# Substitutions in a minibinder against ribonuclease VapC

The target is bacterial ribonuclease VapC: MGFLLDTNVVSELRKARPDPNVLAWHARNANADVFISVLVVGEIRRGIEGIRNRDPRQADALDAWLTGLVATYRDRVLPVTAEVSDEWGRLAIAQPPPVIDGLMAATARVHQLTLVTRNVADVARTGVRVVNPFEPATA

The starting minibinder is: SEEEGIREFFKSAAERAISGFEILEENPYNTPEERRRLKRLRKEFERLYELFKERKLSLKEMKRRYRKSLKIVSRYFSKVERRAQ

Backbone model:
Amino acid sequence: MGFLLDTNVVSELRKARPDPNVLAWHARNANADVFISVLVVGEIRRGIEGIRNRDPRQADALDAWLTGLVATYRDRVLPVTAEVSDEWGRLAIAQPPPVIDGLMAATARVHQLTLVTRNVADVARTGVRVVNPFEPATA
Amino acid sequence: SEEEGIREFFKSAAERAISGFEILEENPYNTPEERRRLKRLRKEFERLYELFKERKLSLKEMKRRYRKSLKIVSRYFSKVERRAQ
Repeated sequence: MGFLLDTNVVSELRKARPDPNVLAWHARNANADVFISVLVVGEIRRGIEGIRNRDPRQADALDAWLTGLVATYRDRVLPVTAEVSDEWGRLAIAQPPPVIDGLMAATARVHQLTLVTRNVADVARTGVRVVNPFEPATA
Repeated sequence: SEEEGIREFFKSAAERAISGFEILEENPYNTPEERRRLKRLRKEFERLYELFKERKLSLKEMKRRYRKSLKIVSRYFSKVERRAQ
């Protein structure tokens, strides 16, 4: 069973005291294969650069943490390949999601992963398997 | 450096694991024995985290102990959820 985490989930898991539902989800899936997209790395970097001038100490801490994320995940950081881009071009033509969300969904579909995201509505039209870890577990 | 980045990543992971133990300890469905065991496991992991911050625990060993703790936390979260239903 494999999962692709979106940026909000990765950012939540960095916190010392994350949302208890996210923490429970993470613990339940401790043995699962977990991936992130190169797009998550990019979005986190944009966030770091967005605060660098007003809070350089926090930016440096996040920079170190992002370096560690990438080094720890290694080949579990999935690229946007030609196959992913082609899949993206096929998804939800009538009502396309925002580009990043669509590429996340396409990545998950190509690799047969479940997309882990807070914003189920944006990707539901793509038919990707999705779970929202911020909601309590249901039977 | 890459090594310092990995250390920051696992410091964050360790703090998250401690939070998981704290949430589990406060669950109203625990037996007194389960609460005592969870508290001892959390305190044991907190001691390991202090050693890691002091560079008296290797990164390899911290990774191993973190994974072990996560499996324990996972088992307890599953038990709590079954009892709450």

Every structure and binding outcome described here is predicted by computation rather than measured.

## I6Y/S12Q

With I6Y/S12Q, computed binding falls far below that of the starting design, which remains the parent sequence. In the parent's first helix, I6 rests against target A71 and S12 hydrogen-bonds to the backbone of target R14. The variant cannot be placed reliably, so crowding by either larger side chain is only a possible explanation.

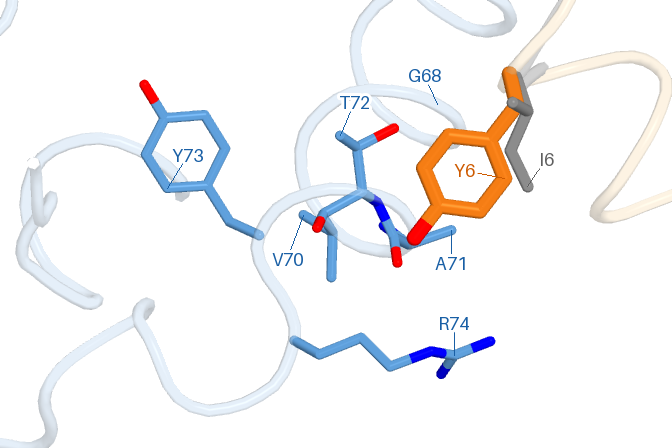
I6Y is overlaid on the parent's pose near target G68, A71 and T72, with the old side chain gray, the new one orange and target residues blue. Dashes in these pictures mark polar contacts in a single prediction; the text follows the consensus of the predictions, so the two can differ.

## E8Y/R16L

E8Y/R16L comes out far behind in the prediction. Binder Y8 extends the glutamate's contact with target A64 to A61 and W65. Binder L16 keeps the arginine's packing against target L13, P18 and L23 and adds H26, but its hydrocarbon side chain cannot form the hydrogen bond to the L13 backbone. In the binder's third helix, V73 replaces F77 against target A27, and E81 loses its packing against target R28. The added nonpolar contacts apparently do not compensate.

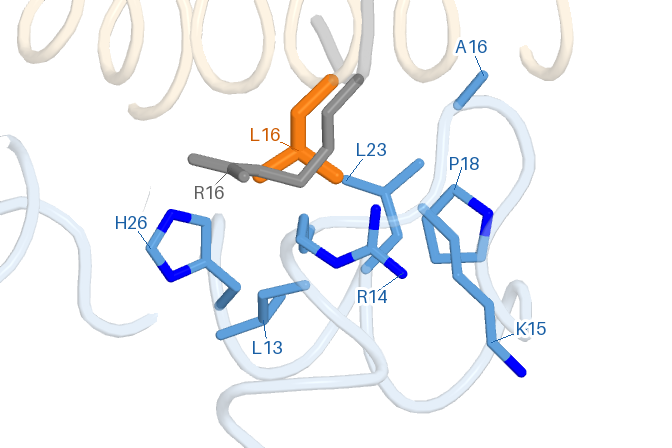
R16L is shown with target L13, P18, L23 and H26.

## E8I/R16T

Computed binding goes down with E8I/R16T. Binder position 8 shifts its contact from target A64 to W65. T16 preserves the hydrogen bond to the target L13 backbone and still meets L23, but no longer packs against L13 or P18. This suggests that arginine's reach matters along with its hydrogen bond, although E8I may share the cost.

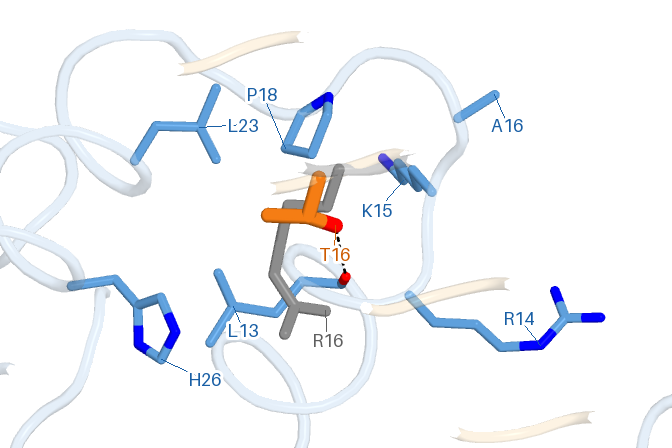
R16T is shown beside target L13, P18 and L23.

## I23V/F77T

The I23V/F77T variant comes out far ahead in the prediction and becomes the parent sequence. In the binder's first helix, I23 lies against target P20, whereas V23 only grazes P20 and L23. In the third helix, F77 covers target A24 and A27, whereas T77 meets just A27. Smaller side chains may let the helices settle more comfortably, but the contacts alone do not explain the gain or show which substitution supplies it.

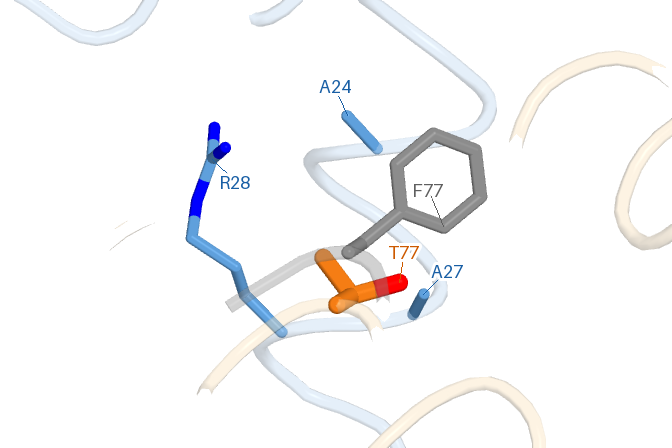
F77T is shown with target A24, A27 and R28.

## I6L/T77F

I6L/T77F sends computed binding sharply down. In the parent sequence, I6 contacts target A71 and T77 contacts target A27, but the variant yields no dependable arrangement for comparison. The loss could stem from altered branching at position 6, the restored ring at 77, or their combination.

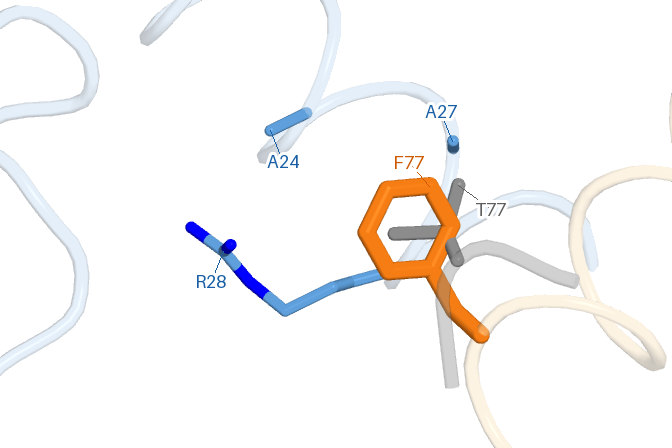
T77F is superimposed on the parent's pose beside target A24, A27 and R28.

## E8I/V23H

The prediction puts E8I/V23H far behind the parent sequence. Binder I8 retains the contact with target A64 and adds W65, while H23 presses against target P20, which valine scarcely reaches. More contact thus accompanies a poorer result. A bulky, polar imidazole may suit this nonpolar spot badly, or the loss of glutamate at position 8 may matter.

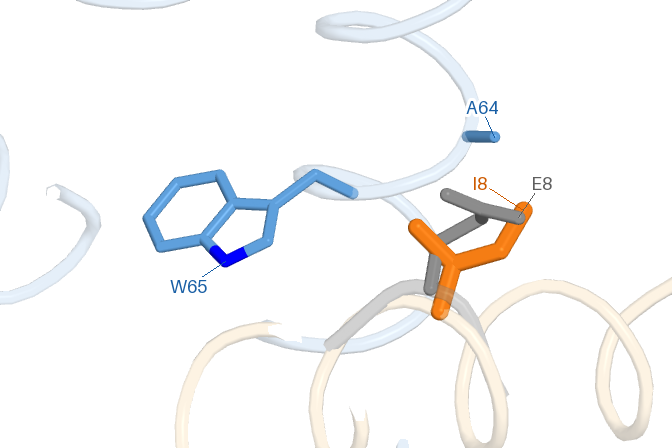
E8I is shown beside target A64 and W65.

## F9W/S12E

Computed binding drops steeply with F9W/S12E. The parent's F9 lies along a target helix, against W65, G68, L69 and T72, where glycine's lack of a side chain plausibly leaves room for a phenyl ring. The variant has no trustworthy placement. Tryptophan may be too large for that space, and glutamate may fail to replace the short hydrogen-bonding link from binder S12 to the target R14 backbone.

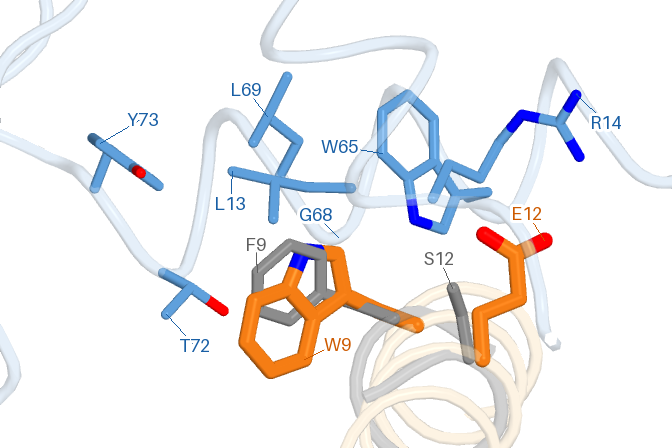
F9W and S12E are overlaid on the parent's pose near target R14, W65, G68, L69 and T72.

## F9S/S74D

F9S/S74D finishes far behind in the prediction, with no reliable bound structure. Serine removes the ring that binder F9 lays against target W65 and L69. Aspartate replaces binder S74, which in the starting design hydrogen-bonds to the target A27 backbone. Lost nonpolar surface and a charge placed close to that backbone are both plausible penalties.

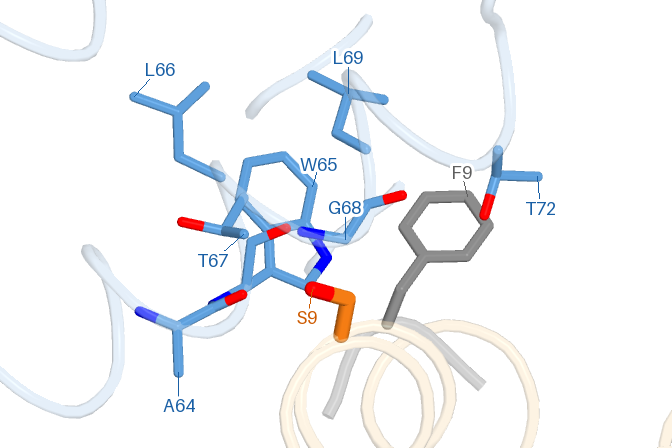
F9S is laid onto the parent's pose beside target W65, G68, L69 and T72.

## E8K/E81F

With E8K/E81F, computed binding goes down by a wide margin. E8K reverses a binder charge next to target A64, and E81F removes the third-helix carboxylate that forms a salt bridge with target R28. Loss of that pairing is a reasonable suspect, but the variant's position is too uncertain to reveal new contacts.

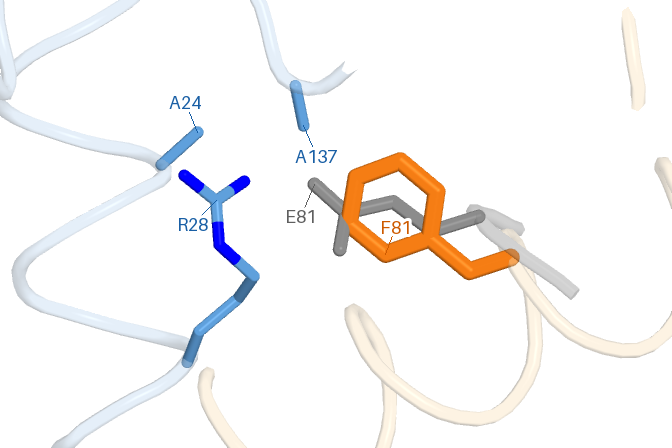
E81F is superimposed on the parent's pose near target A24, R28 and A137.

## E8D/L70A

The E8D/L70A variant trails the parent sequence badly in the prediction, and its placement is unresolved. Aspartate keeps the binder's charge near target A64 but shortens its reach. Alanine removes most of binder L70, which lies against target H26 and A30 in the starting design. Either truncation could sacrifice useful packing.

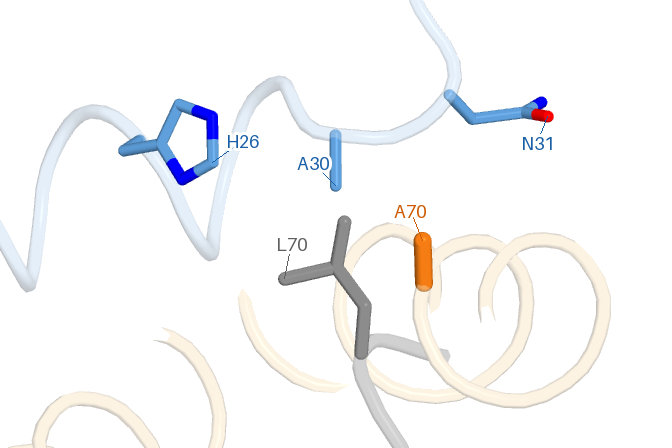
L70A is shown with target H26, A30 and N31.

## F9V/S19L

A large fall in computed binding follows F9V/S19L. Valine is nonpolar but probably too short to span the target from W65 to T72 as binder F9 does. Leucine removes the hydroxyl of binder S19, a residue that hydrogen-bonds to the backbone of target loop residue A16 in the parent. With no credible structure for the variant, both explanations remain inferences.

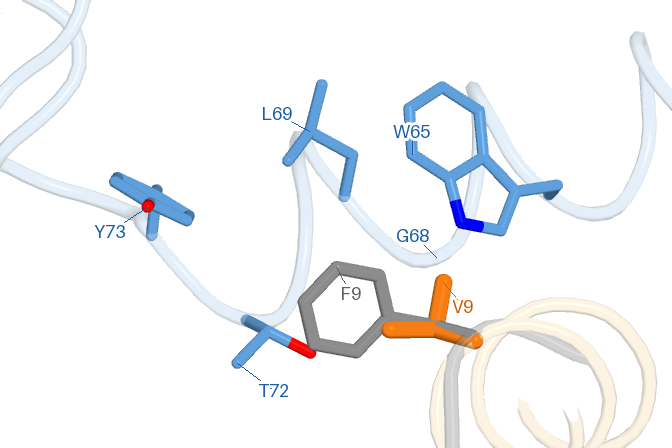
F9V is overlaid on the parent's pose near target W65, G68, L69 and T72.

## I6L/S74G

Computed binding goes up with I6L/S74G, and both substitutions enter the parent sequence. Binder L6 keeps the contact with target A71 and also reaches G68. G74 gives up serine's hydrogen bond to the target A27 backbone and only brushes A27 and R28. Binder L70 and V73 now meet target A27 and E8 gains target W65, while binder F10 and T77 lose their contacts with target T72 and A27, respectively.

Glycine may allow the third helix to sit differently against the target. Neither substitution can take sole credit, and the contrast with I6L/T77F shows that L6 is no guarantee of a gain.

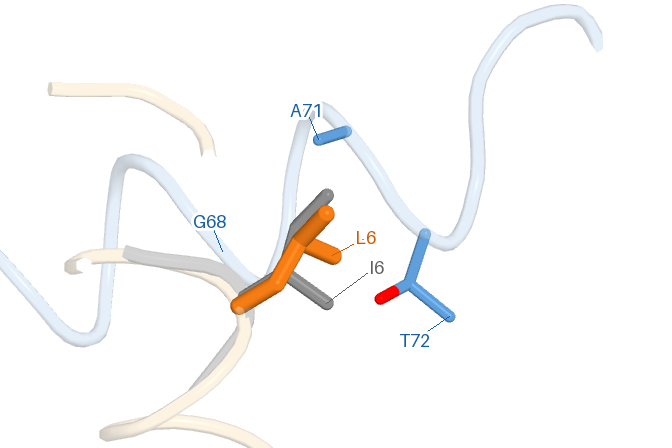
I6L is shown with target G68, A71 and T72.

## G20A/T77F

G20A/T77F leaves computed binding essentially level, and the parent sequence is retained. Binder A20 rests against target L23, which glycine hardly reaches. F77 contacts target A24 and A27, where T77 in this parent meets only A24. Phenylalanine at 77 is therefore tolerated in this setting, which argues against a simple rule that the position must be small.

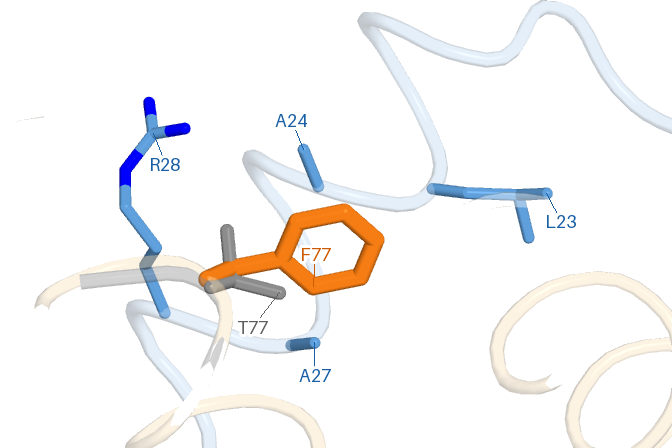
T77F is shown beside target L23, A24, A27 and R28.

## E15A/R16K

E15A/R16K lands far behind in the prediction. Binder A15 still touches target A16, as the glutamate does, and K16 retains the packing against target L13, P18 and L23. The hydrogen bond to the L13 backbone disappears. Positive charge alone seems unable to replace arginine's guanidinium geometry, though removal of the charge at position 15 may contribute.

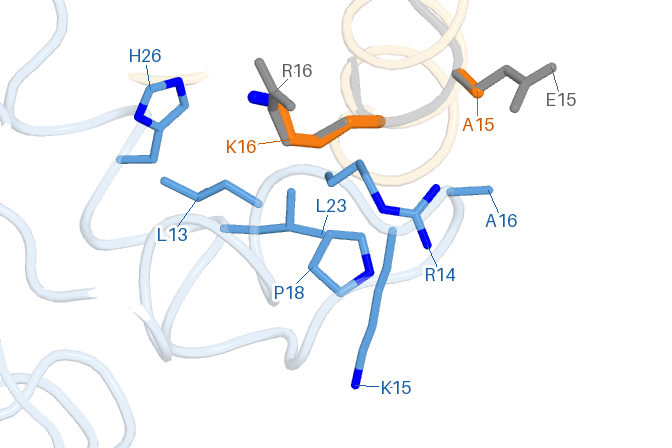
R16K and E15A are shown with target L13, A16, P18 and L23.

## F9I/V23F

Computed binding declines heavily with F9I/V23F, and no convincing complex emerges. Isoleucine puts a branched chain in place of the binder's flat ring beside target W65 and G68. Phenylalanine adds bulk where binder V23 skims target P20 and L23. The result fits a preference for phenylalanine at 9 and a small residue at 23, without separating the two.

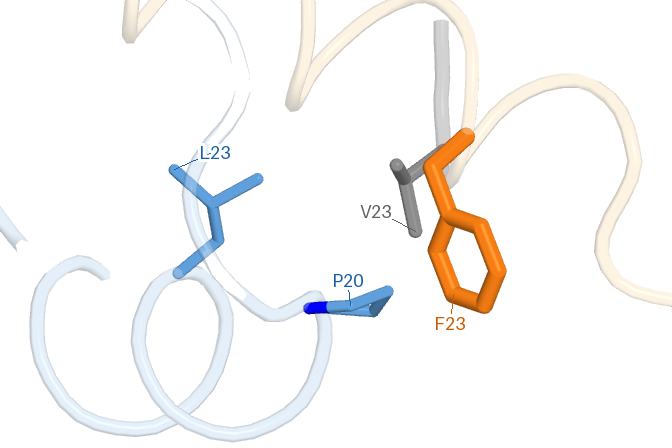
V23F is laid onto the parent's pose beside target P20 and L23.

## S1Q/R16D

The S1Q/R16D variant comes out behind in the prediction. At the binder's N-terminus, serine and glutamine alike make only glancing contact with target T67. D16 still lies against target L13, P18 and L23 but lacks the backbone hydrogen bond, and binder E15 and S19 lose their packing against target A16 and R17, respectively. A looser fit along this target loop is a likely cause.

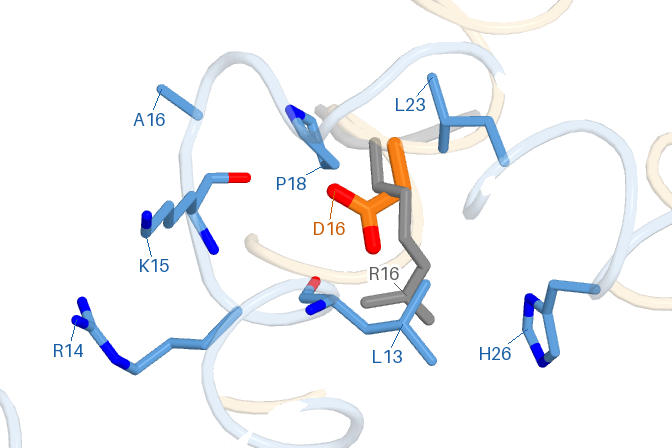
R16D is shown with target L13, A16, P18 and L23.

## I6L/I23V/S74G/F77T

The best design overall carries I6L/I23V/S74G/F77T. It comes out far ahead of the starting design in the prediction, with a confidently modelled interface.

Its sequence is: SEEEGLREFFKSAAERAISGFEVLEENPYNTPEERRRLKRLRKEFERLYELFKERKLSLKEMKRRYRKSLKIVGRYTSKVERRAQ

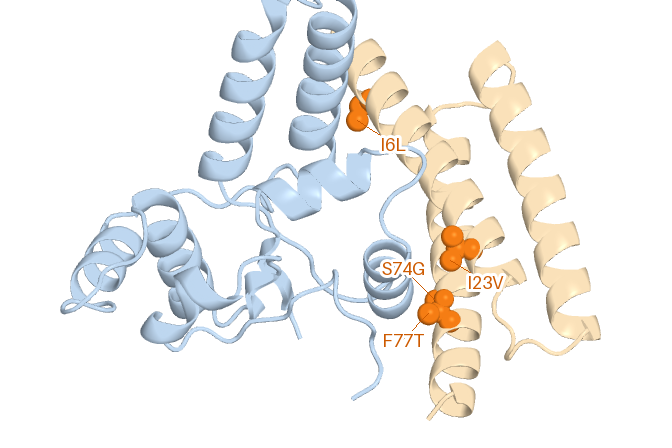
The final complex is shown with the target pale blue, the binder pale orange and the side chains that differ from the start as orange spheres.

## What VapC wants from a binder

Because all substitutions come in pairs, preferences at single positions are inferred. On the binder's first helix, the predictions favor phenylalanine at 9 against target W65, G68, L69 and T72, accompanied by leucine at 6 and glutamate at 8. They favor serine at 12 and arginine at 16 for hydrogen bonds to the target backbone at R14 and L13, with the arginine also long enough to pack against P18 and L23. Binder S19 and E22 meet target R17, the latter through a salt bridge.

On the third helix, the favored arrangement places nonpolar L70 and V73 against target A27, glycine at 74, and glutamate at 81 opposite target R28. Position 77 accepts threonine or, in some settings, phenylalanine.

The predictions argue against replacing binder E8, F9, S12 or R16, even with similar residues, and against side chains larger than valine at 23. More tentatively, they disfavor tyrosine at 6, leucine at 19, aspartate at 74, truncating L70 and removing the charge at 81. Extra contact is not in itself a route to better computed binding on this surface.